Tuning an antibody Fv against ribosomal protein uS8

The target is bacterial small ribosomal subunit protein uS8: MSHSDPIADLFTRLRNAAAVGHASLSVPHSKQKEILAKTLVREDVLVEAKVEGKGVEKVLLLKLPAKGTAYLHYKRISKPGQRIYIQVDRIKRIQNGLGLALISTSKGIMTDQEARKAKMGGELLVEIW

The starting Fv, heavy and light variable domains: VH: EVQLVESGGGLVQPGGSLRLSCAASGFEIFVLRIHWVRQAPGKGLEWVGLIRPPNDRTIYDPKFQDRATISADNSKNTAYLQMNSLRAEDTAVYYCARREGFSLDYWGQGTLVTVSS VL: DIQMTQSPSSLSASVGDRVTITCRASRDVDHEVNWYQQKPGKAPKVLIYYSDILEEGVPSRFSGSGSGTDYTLTISSLQPEDFATYYCLQGEPRPYTFGQGTKVEIK

The predicted pose of the binder on its target:
């Protein structure tokens, strides 16, 4: 059960760090986490994402924005045991545009706005608000 | 119809300030990002900064960090750029542009600011 | 900060020619490169985003490619209306940085 969903673990850690107002967060690196973090930087949810270290000791260092500008709600949608896919015409705004969704597309991880603009559907990973 | 209209340009003395407006129509700025980009006469494009209106997060090119302020008034669907301590090299056309997803897909016509004695 | 080195700075070509413009980033920007066209007296217009996705309404003669640090805009058959200055832009990380521009002149 532990670590069976690394994406959910990442977002739980992000939510907790944001709620406390920490300036940064360090998690064990994976390529999947790195791609997700870069998407959040592109959406201006994170200030920066860096990979540090080598081999199995690599970490992903995430720099958070000031308290009060961070998202506090993360809803895991597609899970390893139950994948959820969405077609582009069904991608809706999250919280009327105040939130976002992350979608795994054939060109990479995109937000709901990005995927809709690019006319790409995919696996609906998480909704954030 | 998506439109952005800049205003507030003109002649400014060195050491003065500018306050530019970017009025948006056809979309709501509070769900997207507004960027400011400038272009000195005969020169290339230079990014100034952005605002993310849902959380008022602003990000600036470091060269403007201590003298620029970008803000938004969601009730007027308008973004603003305030710059202080102006110099001759701040003479430029100032554009606002919206970012939806990856790209700056709609730009205003620009407003010229001339800094000269 | 990421430096975007765009080349060439200018070029002249004939209608129908294939034109290639390159941008080199000082670090890996992972496809977060957009291409803009600017005609004299006008605001820039996006052509390509996320390195190779064509903006809706842009002619298919425009295409983008690249990965890592090296990105390319290609015009497969230059038309008279393609006389303009072209800019690349990277958006990861902040600040956003433009290339210096490439002026394309039609012979």
């Amino acid at each position: 059960m532990s670590h069976s969903d690394p994406i959910a673990d990442l977002f739980t850690r992000l939510r907790n760090a944001a709620a406390v107002g920490h300036a940064s967060l360090s998690v064990p690196h994976s390529k999947q986490k790195e791609i997700l973090a870069k998407t959040l930087v592109r959406e201006d949810v994170l200030v920066e994402a860096k990979v540090e270290g080598k081999g199995v000791e690599k970490v992903l260092l995430l720099k958070l924005p000031a308290k009060g500008t961070a998202y506090l709600h993360y809803k895991r949608i597609s899970k390893p045991g139950q994948r959820i896919y969405i077609q582009v015409d069904r991608i809706k705004r999250i919280q009327n545009g105040l939130g976002l969704a992350l979608i795994s597309t054939s060109k990479g991880i995109m937000t709901d706005q990005e995927a809709r603009k690019a006319k790409m559907g995919g696996e609906l990973l998480v909704e954030i608000w | 119809e998506v439109q952005l209209v800049e205003s507030g340009g003109g002649l400014v003395q060195p050491g003065g300030s500018l306050r530019l407006s970017c009025a948006a129509s056809g979309f709501e700025i509070f769900v997207l990002r507004i960027h400011w980009v400038r272009q000195a006469p005969g020169k290339g494009l230079e990014w100034v900064g952005l605002i993310r209106p849902p959380n008022d997060r602003t990000i600036y090119d470091p060269k403007f960090q201590d003298r620029a302020t970008i803000s938004a008034d969601n009730s007027k669907n308008t973004a603003y750029l305030q710059m202080n301590s102006l110099r001759a090299e701040d003479t430029a056309v100032y554009y606002c542009a919206r970012r939806e997803g990856f790209s700056l897909d709609y730009w205003g016509q620009g407003t010229l600011v001339t800094v000269s004695s | 900060d990421i430096q975007m080195t765009q080349s060439p700075s200018s070029l002249s070509a004939s209608v129908g020619d294939r034109v290639t413009i390159t941008c080199r980033a000082s670090r890996d920007v992972d496809h977060e490169v957009n291409w803009y066209q600017q005609k004299p007296g006008k605001a820039p217009k996006v052509l390509i985003y996320y390195s190779d996705i064509l903006e809706e309404g842009v002619p298919s003669r425009f295409s983008g490619s690249g990965s890592g640090t090296d990105y390319t805009l290609t015009i497969s058959s230059l038309q008279p209306e393609d006389f303009a200055t072209y800019y690349c832009l990277q958006g990861e990380p902040r600040p956003y940085t433009f290339g210096q521009g490439t002026k394309v002149e039609i012979k």

The site includes a helix carrying K38, V41, R42 and E43, followed by D44, and another carrying Q113, E114, K117 and A118, with K107 and M110 nearby. Loops around T69 to Y71 and N96 to L98 complete it. At the start, heavy R33 and R99 reach the acidic E43/D44 pair, heavy F102 lies against R42, M110 and E114, and acidic light-chain residues meet R42, K107 and K117.

Every structure and outcome here comes from a prediction model, and none has been checked by experiment. Antibody residues are marked heavy or light and numbered sequentially along each chain, and unmarked residues are the target's.

Candidate 1. Changing R to V at heavy position 99 and I to L at light position 53 makes the binder less sticky in the prediction. Light L53 rests on K107 just as the isoleucine did, but heavy V99 cannot replace the arginine's salt bridge to D44. Heavy R33 also loses a backbone hydrogen bond to E43. Removing a positive charge beside the acidic pair is the likelier cost.

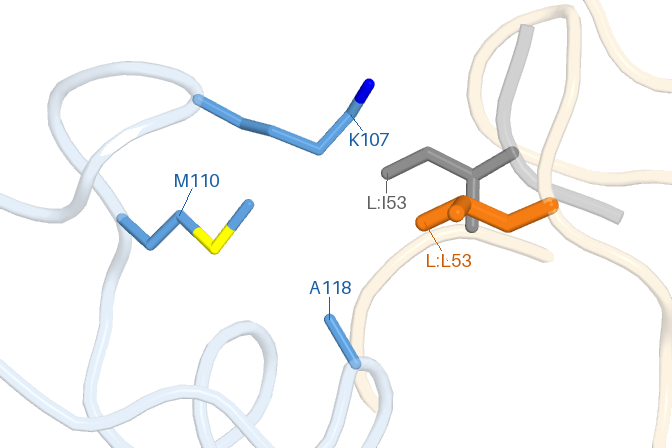
The I to L change at light position 53 near K107, M110 and A118, with the old side chain gray, the new one orange and target residues blue. These views use one predicted model apiece and draw its polar contacts as dashes; the text follows the consensus of the predictions, so the two can differ.

Candidate 2. The heavy chain takes V to T at position 31, R to F at 33, P to V at 54 and F to E at 102. Predicted binding strength is far below that of the starting design. The model cannot place this Fv with confidence, so the old contacts are the only guide. Heavy R33 had salt bridges to E43 and D44, which phenylalanine cannot make, and heavy E102 would put an acid where a ring lay against M110 and E114. Either could plausibly hurt.

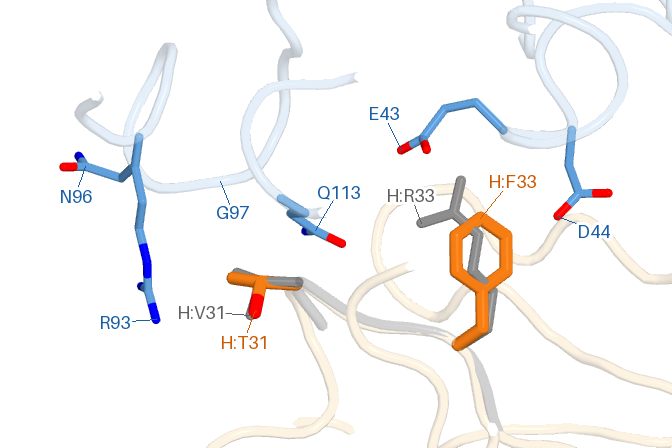
V to T at heavy 31 and R to F at heavy 33, laid onto the earlier pose near E43, D44, G97 and Q113.

Candidate 3. With L to A at heavy position 50, N to D at heavy 55, I to V at heavy 59 and I to P at light 53, computed affinity drops steeply. Again no reliable pose emerges. Heavy N55 had hydrogen-bonded to the T69 backbone, and aspartate lacks its amide donor. Proline may distort the light loop beside K107, while the other two changes trim residues that only grazed D44. Their effects cannot be separated.

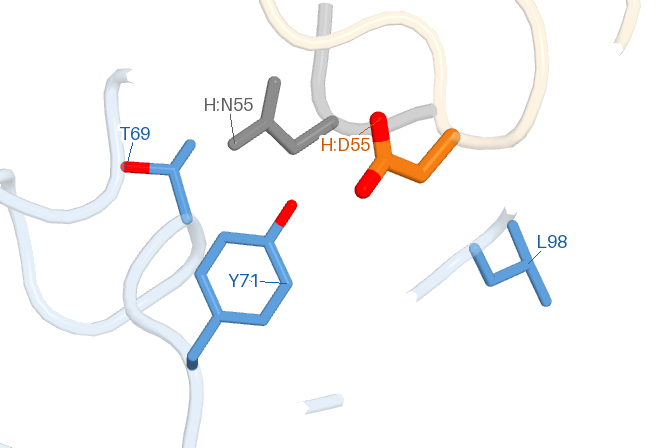
N to D at heavy 55, with T69, Y71 and L98.

Candidate 4. E to F at light position 32 and E to Y at light position 92 give a predicted affinity gain. Light F32 gives up the salt bridge to R42 but still lies against it. Light Y92 covers K38, V41 and R42, where the glutamate reached only K38. Lysine and arginine have long hydrocarbon stems, so a ring can plausibly suit them as well as an opposite charge does. Both changes carry forward.

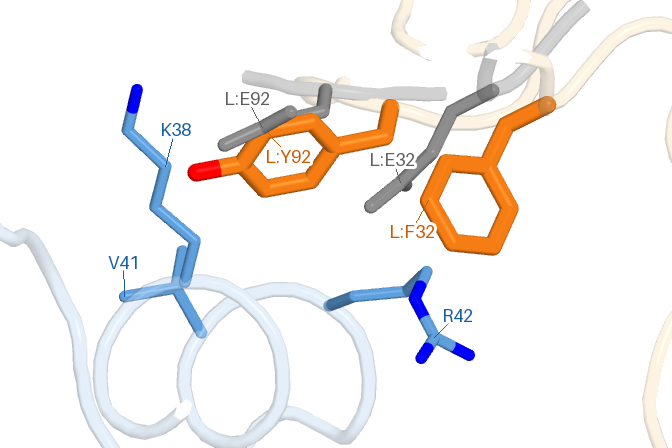
E to Y at light 92 and E to F at light 32, beside K38, V41 and R42.

Candidate 5. By the model's reckoning, R to P at heavy position 52 with F to D at light position 32 binds about as well as the best design so far. Heavy P52 loses the hydrogen bonds to Y71 and the E43 backbone, and light D32 only brushes R42, though heavy F102 regains contact there. The contacts do not explain why so much loss is tolerated. The result hints that light Y92 matters more than light F32, and neither change is kept.

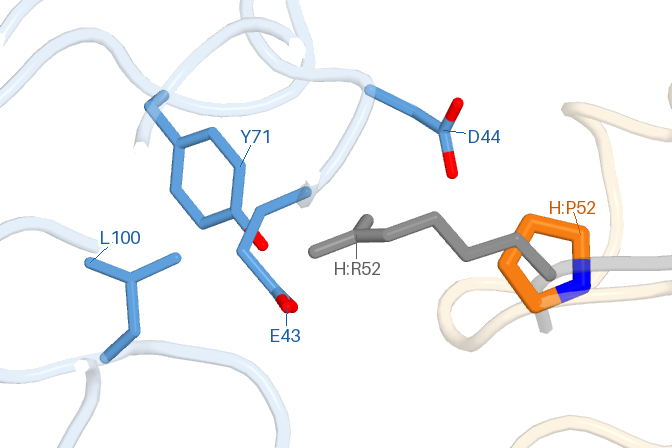
R to P at heavy 52, with E43, D44, Y71 and L100.

Candidate 6. F to N at heavy position 30 and F to S at heavy position 102 leave the modelled binder less sticky. One ring had covered L98 and the other M110 and E114, and the small polar replacements hardly reach L98 and E114. New contacts from heavy E100 and S103 to K117 do not make up the difference. Lost nonpolar packing is a reasonable explanation, though this pair alone cannot say which ring matters.

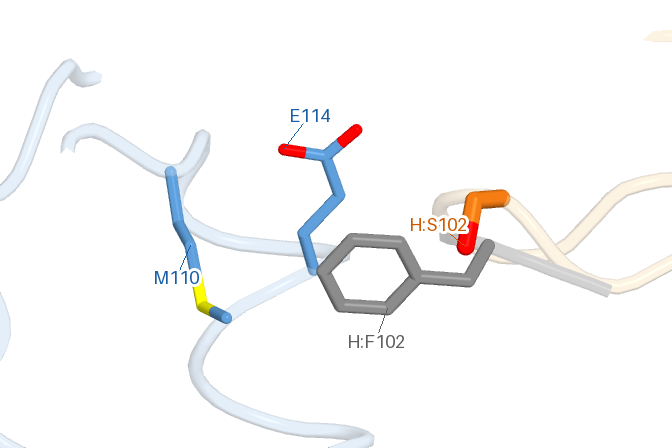
F to S at heavy 102, with M110 and E114.

Candidate 7. For G to A at heavy position 101 and R to K at light position 94, predicted binding strength is higher than for the best design so far. The glycine offered a backbone hydrogen bond to Q113, whereas the alanine nestles against Q113, E114 and K117, and heavy F102 now reaches K117 and A118 too. Light K94 preserves the D44 salt bridge and the hydrogen bond to the R42 backbone. A closer fit along the helix probably outweighs the lost salt bridge between heavy D105 and K117. Both changes are kept.

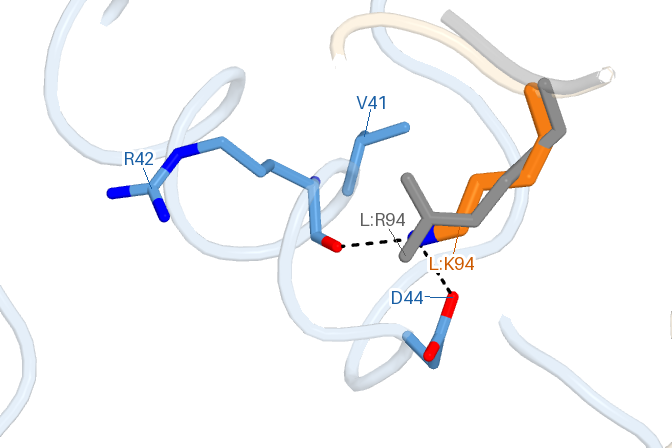
R to K at light 94, with V41, R42 and D44.

Candidate 8. Under N to Q at heavy position 55 and R to K at heavy position 99, computed affinity holds about steady. Heavy Q55 still touches T69 but loses the backbone hydrogen bond. Heavy K99 drops the salt bridge that the arginine was by now making to E43. Unlike the valine in candidate 1, lysine keeps the charge, which may matter more here than any particular bridge. The design stays as it was.

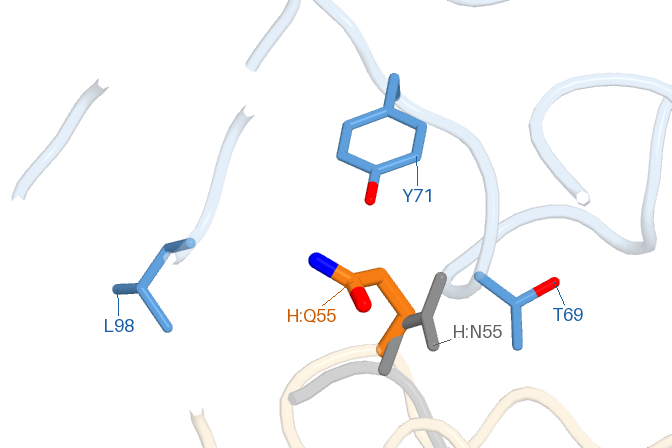
N to Q at heavy 55, with T69, Y71 and L98.

Candidate 9. A to L at heavy position 101 and Y to S at light position 49 bring a large predicted affinity loss. The leucine touches the same three residues as the alanine, but the whole pose shifts, and heavy F30 and N55 come away from L98 and T69. Light S49, in the framework, loses both the tyrosine's packing on K117 and its hydrogen bond to that backbone. Crowding at heavy 101, the missing ring, or both could be responsible.

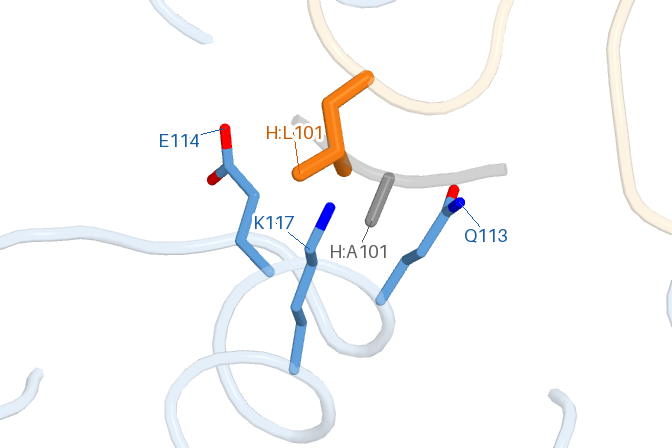
A to L at heavy 101, against Q113, E114 and K117.

Candidate 10. The heavy chain takes F to Y at position 30, L to G at 32, P to A at 53 and N to R at 55, and the model rates it a stronger binder than the best design so far. Heavy Y30 stays on L98 and adds a hydrogen bond to N96. Heavy R55 trades one hydrogen bond to the T69 backbone for bonds to the G68 and A70 backbones, and lies along T69 and Y71. Arginine's reach and multiple donors suit exposed loop carbonyls. Heavy G32 and A53 make no lasting contact but may let the loops resettle, as heavy R52 gains a salt bridge to E43 and heavy R33 loses its bridge to D44. All four carry forward, with the credit unassigned.

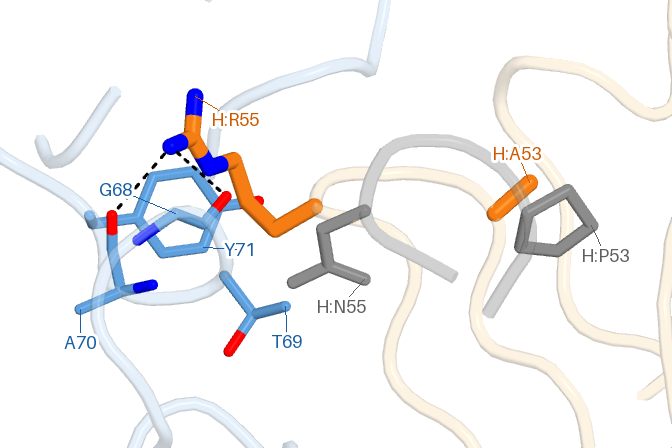
N to R at heavy 55 and P to A at heavy 53, with G68, T69, A70 and Y71.

Candidate 11. Y to S at heavy position 30 and F to Y at light position 32 leave predicted stickiness about the same. Heavy S30 loses the N96 hydrogen bond and most contact with L98, while light Y32 adds a hydrogen bond to R42. The effects may cancel, or both may be small, which would point toward heavy 102 as the trouble in candidate 6. Neither change is adopted.

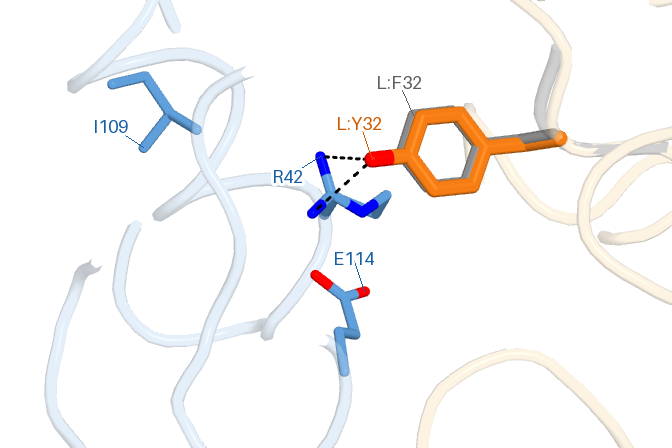
F to Y at light 32, with R42, I109 and E114.

Candidate 12. With Y to F at heavy position 30, R to L at heavy 55, R to Y at heavy 57 and Y to F at light 49, binding strength looks lower in the model than for the best design so far. Heavy L55 and Y57 still find surface to lie on, but the arginines' hydrogen bonds to the G68, A70 and D44 backbones disappear. The two phenylalanines also give up hydrogen bonds, to N96 and the K117 backbone. Nonpolar contact apparently does not replace this set of polar ones.

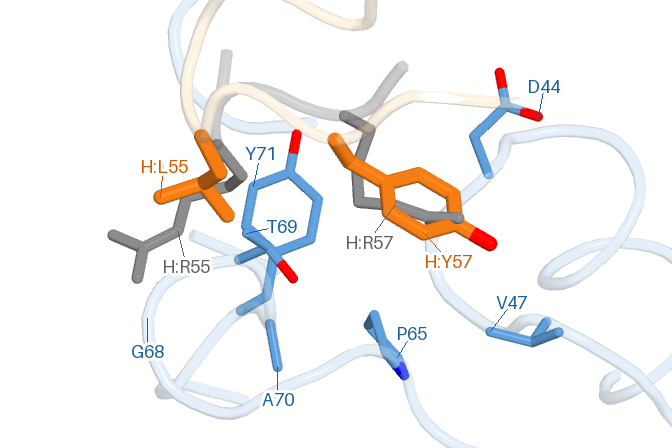
R to Y at heavy 57 and R to L at heavy 55, with D44, V47, P65 and G68 to Y71.

Candidate 13. Under Y to E at heavy position 30 and Y to F at light position 49, predicted affinity barely moves. Heavy E30 loses N96 and only skims L98, while light F49 keeps its ring on K117 without the hydrogen bond. Heavy R99 picks up a salt bridge to D44. Both hydroxyls seem dispensable, making the lost arginines the better suspects in candidate 12. Nothing carries forward.

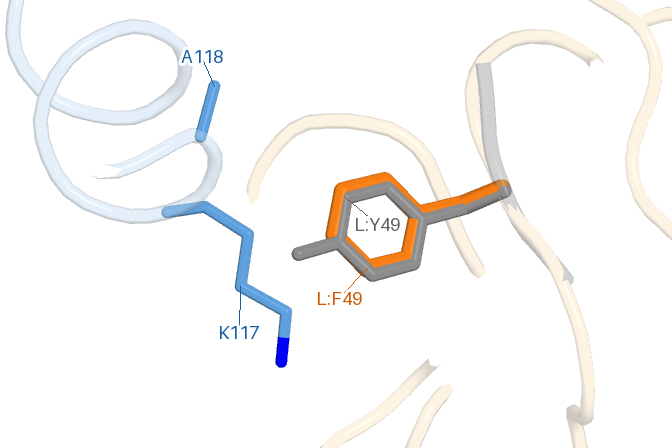
Y to F at light 49, with K117 and A118.

Candidate 14. R to K at heavy position 33 and A to E at heavy position 101 produce a large loss in predicted affinity. The lysine keeps the E43 salt bridge, so suspicion falls mainly on heavy E101, which loses contact with K117 and presses a negative charge against E114. Together with candidate 9, this suggests that heavy 101 has little room for anything larger than alanine, though neither change was tested alone.

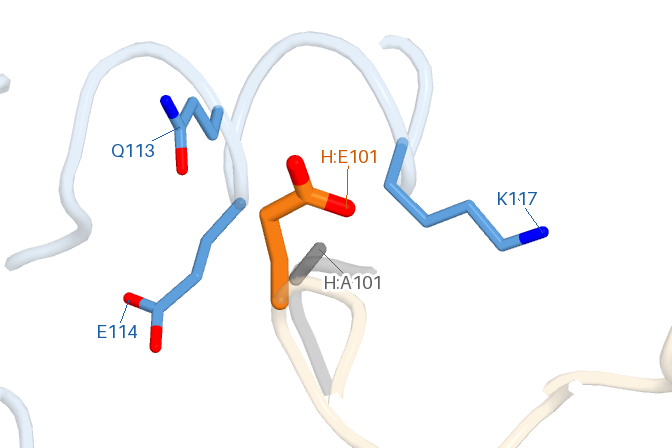
A to E at heavy 101, with Q113, E114 and K117.

Candidate 15. By the model's reckoning, Y to S at heavy position 30 with R to V at heavy position 33 is a weaker binder than the best design so far. The serine again gives up N96 and most of L98, which was tolerated in candidate 11. The valine removes a salt bridge to E43, and heavy R52 moves toward the acidic pair and away from Y71. The missing charge at heavy 33 is the likelier cause.

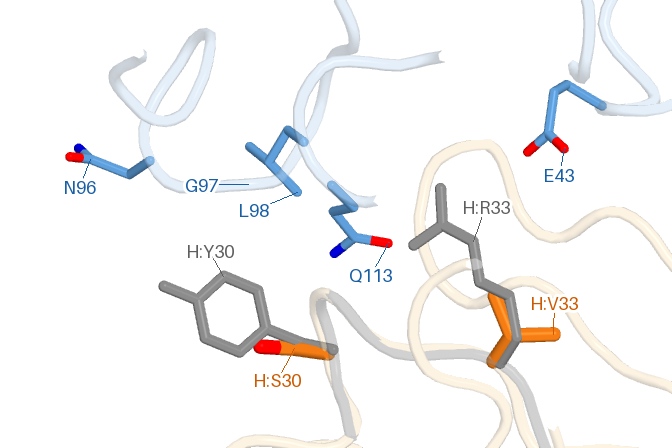
Y to S at heavy 30 and R to V at heavy 33, with E43, N96, G97, L98 and Q113.

The best design overall is candidate 10, which includes the changes from candidates 4 and 7. It is predicted to bind far better than the start, with a confidently modelled interface: VH: EVQLVESGGGLVQPGGSLRLSCAASGFEIYVGRIHWVRQAPGKGLEWVGLIRAPRDRTIYDPKFQDRATISADNSKNTAYLQMNSLRAEDTAVYYCARREAFSLDYWGQGTLVTVSS VL: DIQMTQSPSSLSASVGDRVTITCRASRDVDHFVNWYQQKPGKAPKVLIYYSDILEEGVPSRFSGSGSGTDYTLTISSLQPEDFATYYCLQGYPKPYTFGQGTKVEIK

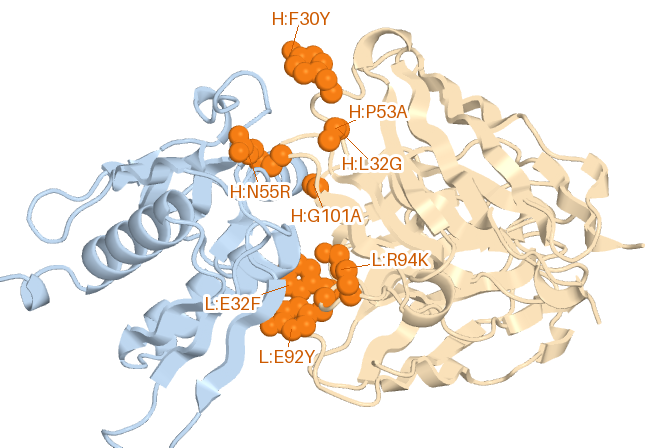
The final complex, with the target pale blue, the binder pale orange and side chains that differ from the start as orange spheres.

For this target, the predictions favor positive charge around E43 and D44, supplied by heavy R33, heavy R or K at 99, and light K94. They favor long hydrogen-bond donors at heavy 55 and 57, reaching the backbone at G68, A70 and D44. Along the Q113 to A118 helix, they favor alanine at heavy 101, phenylalanine at heavy 102 and an aromatic ring at light 49, with light D52 and E55 pairing with K107 and K117. Aromatics at light 32 and 92 improve the prediction as a pair, although light Y92 is not among the final model's steady contacts. Heavy 30, heavy 52 and light 32 appear forgiving. Since changes always came in groups, the things to avoid are inferences: uncharged residues at heavy 33 or 99, bulk at heavy 101, acids facing E114, and small polar residues in place of the rings at heavy 102 and light 49.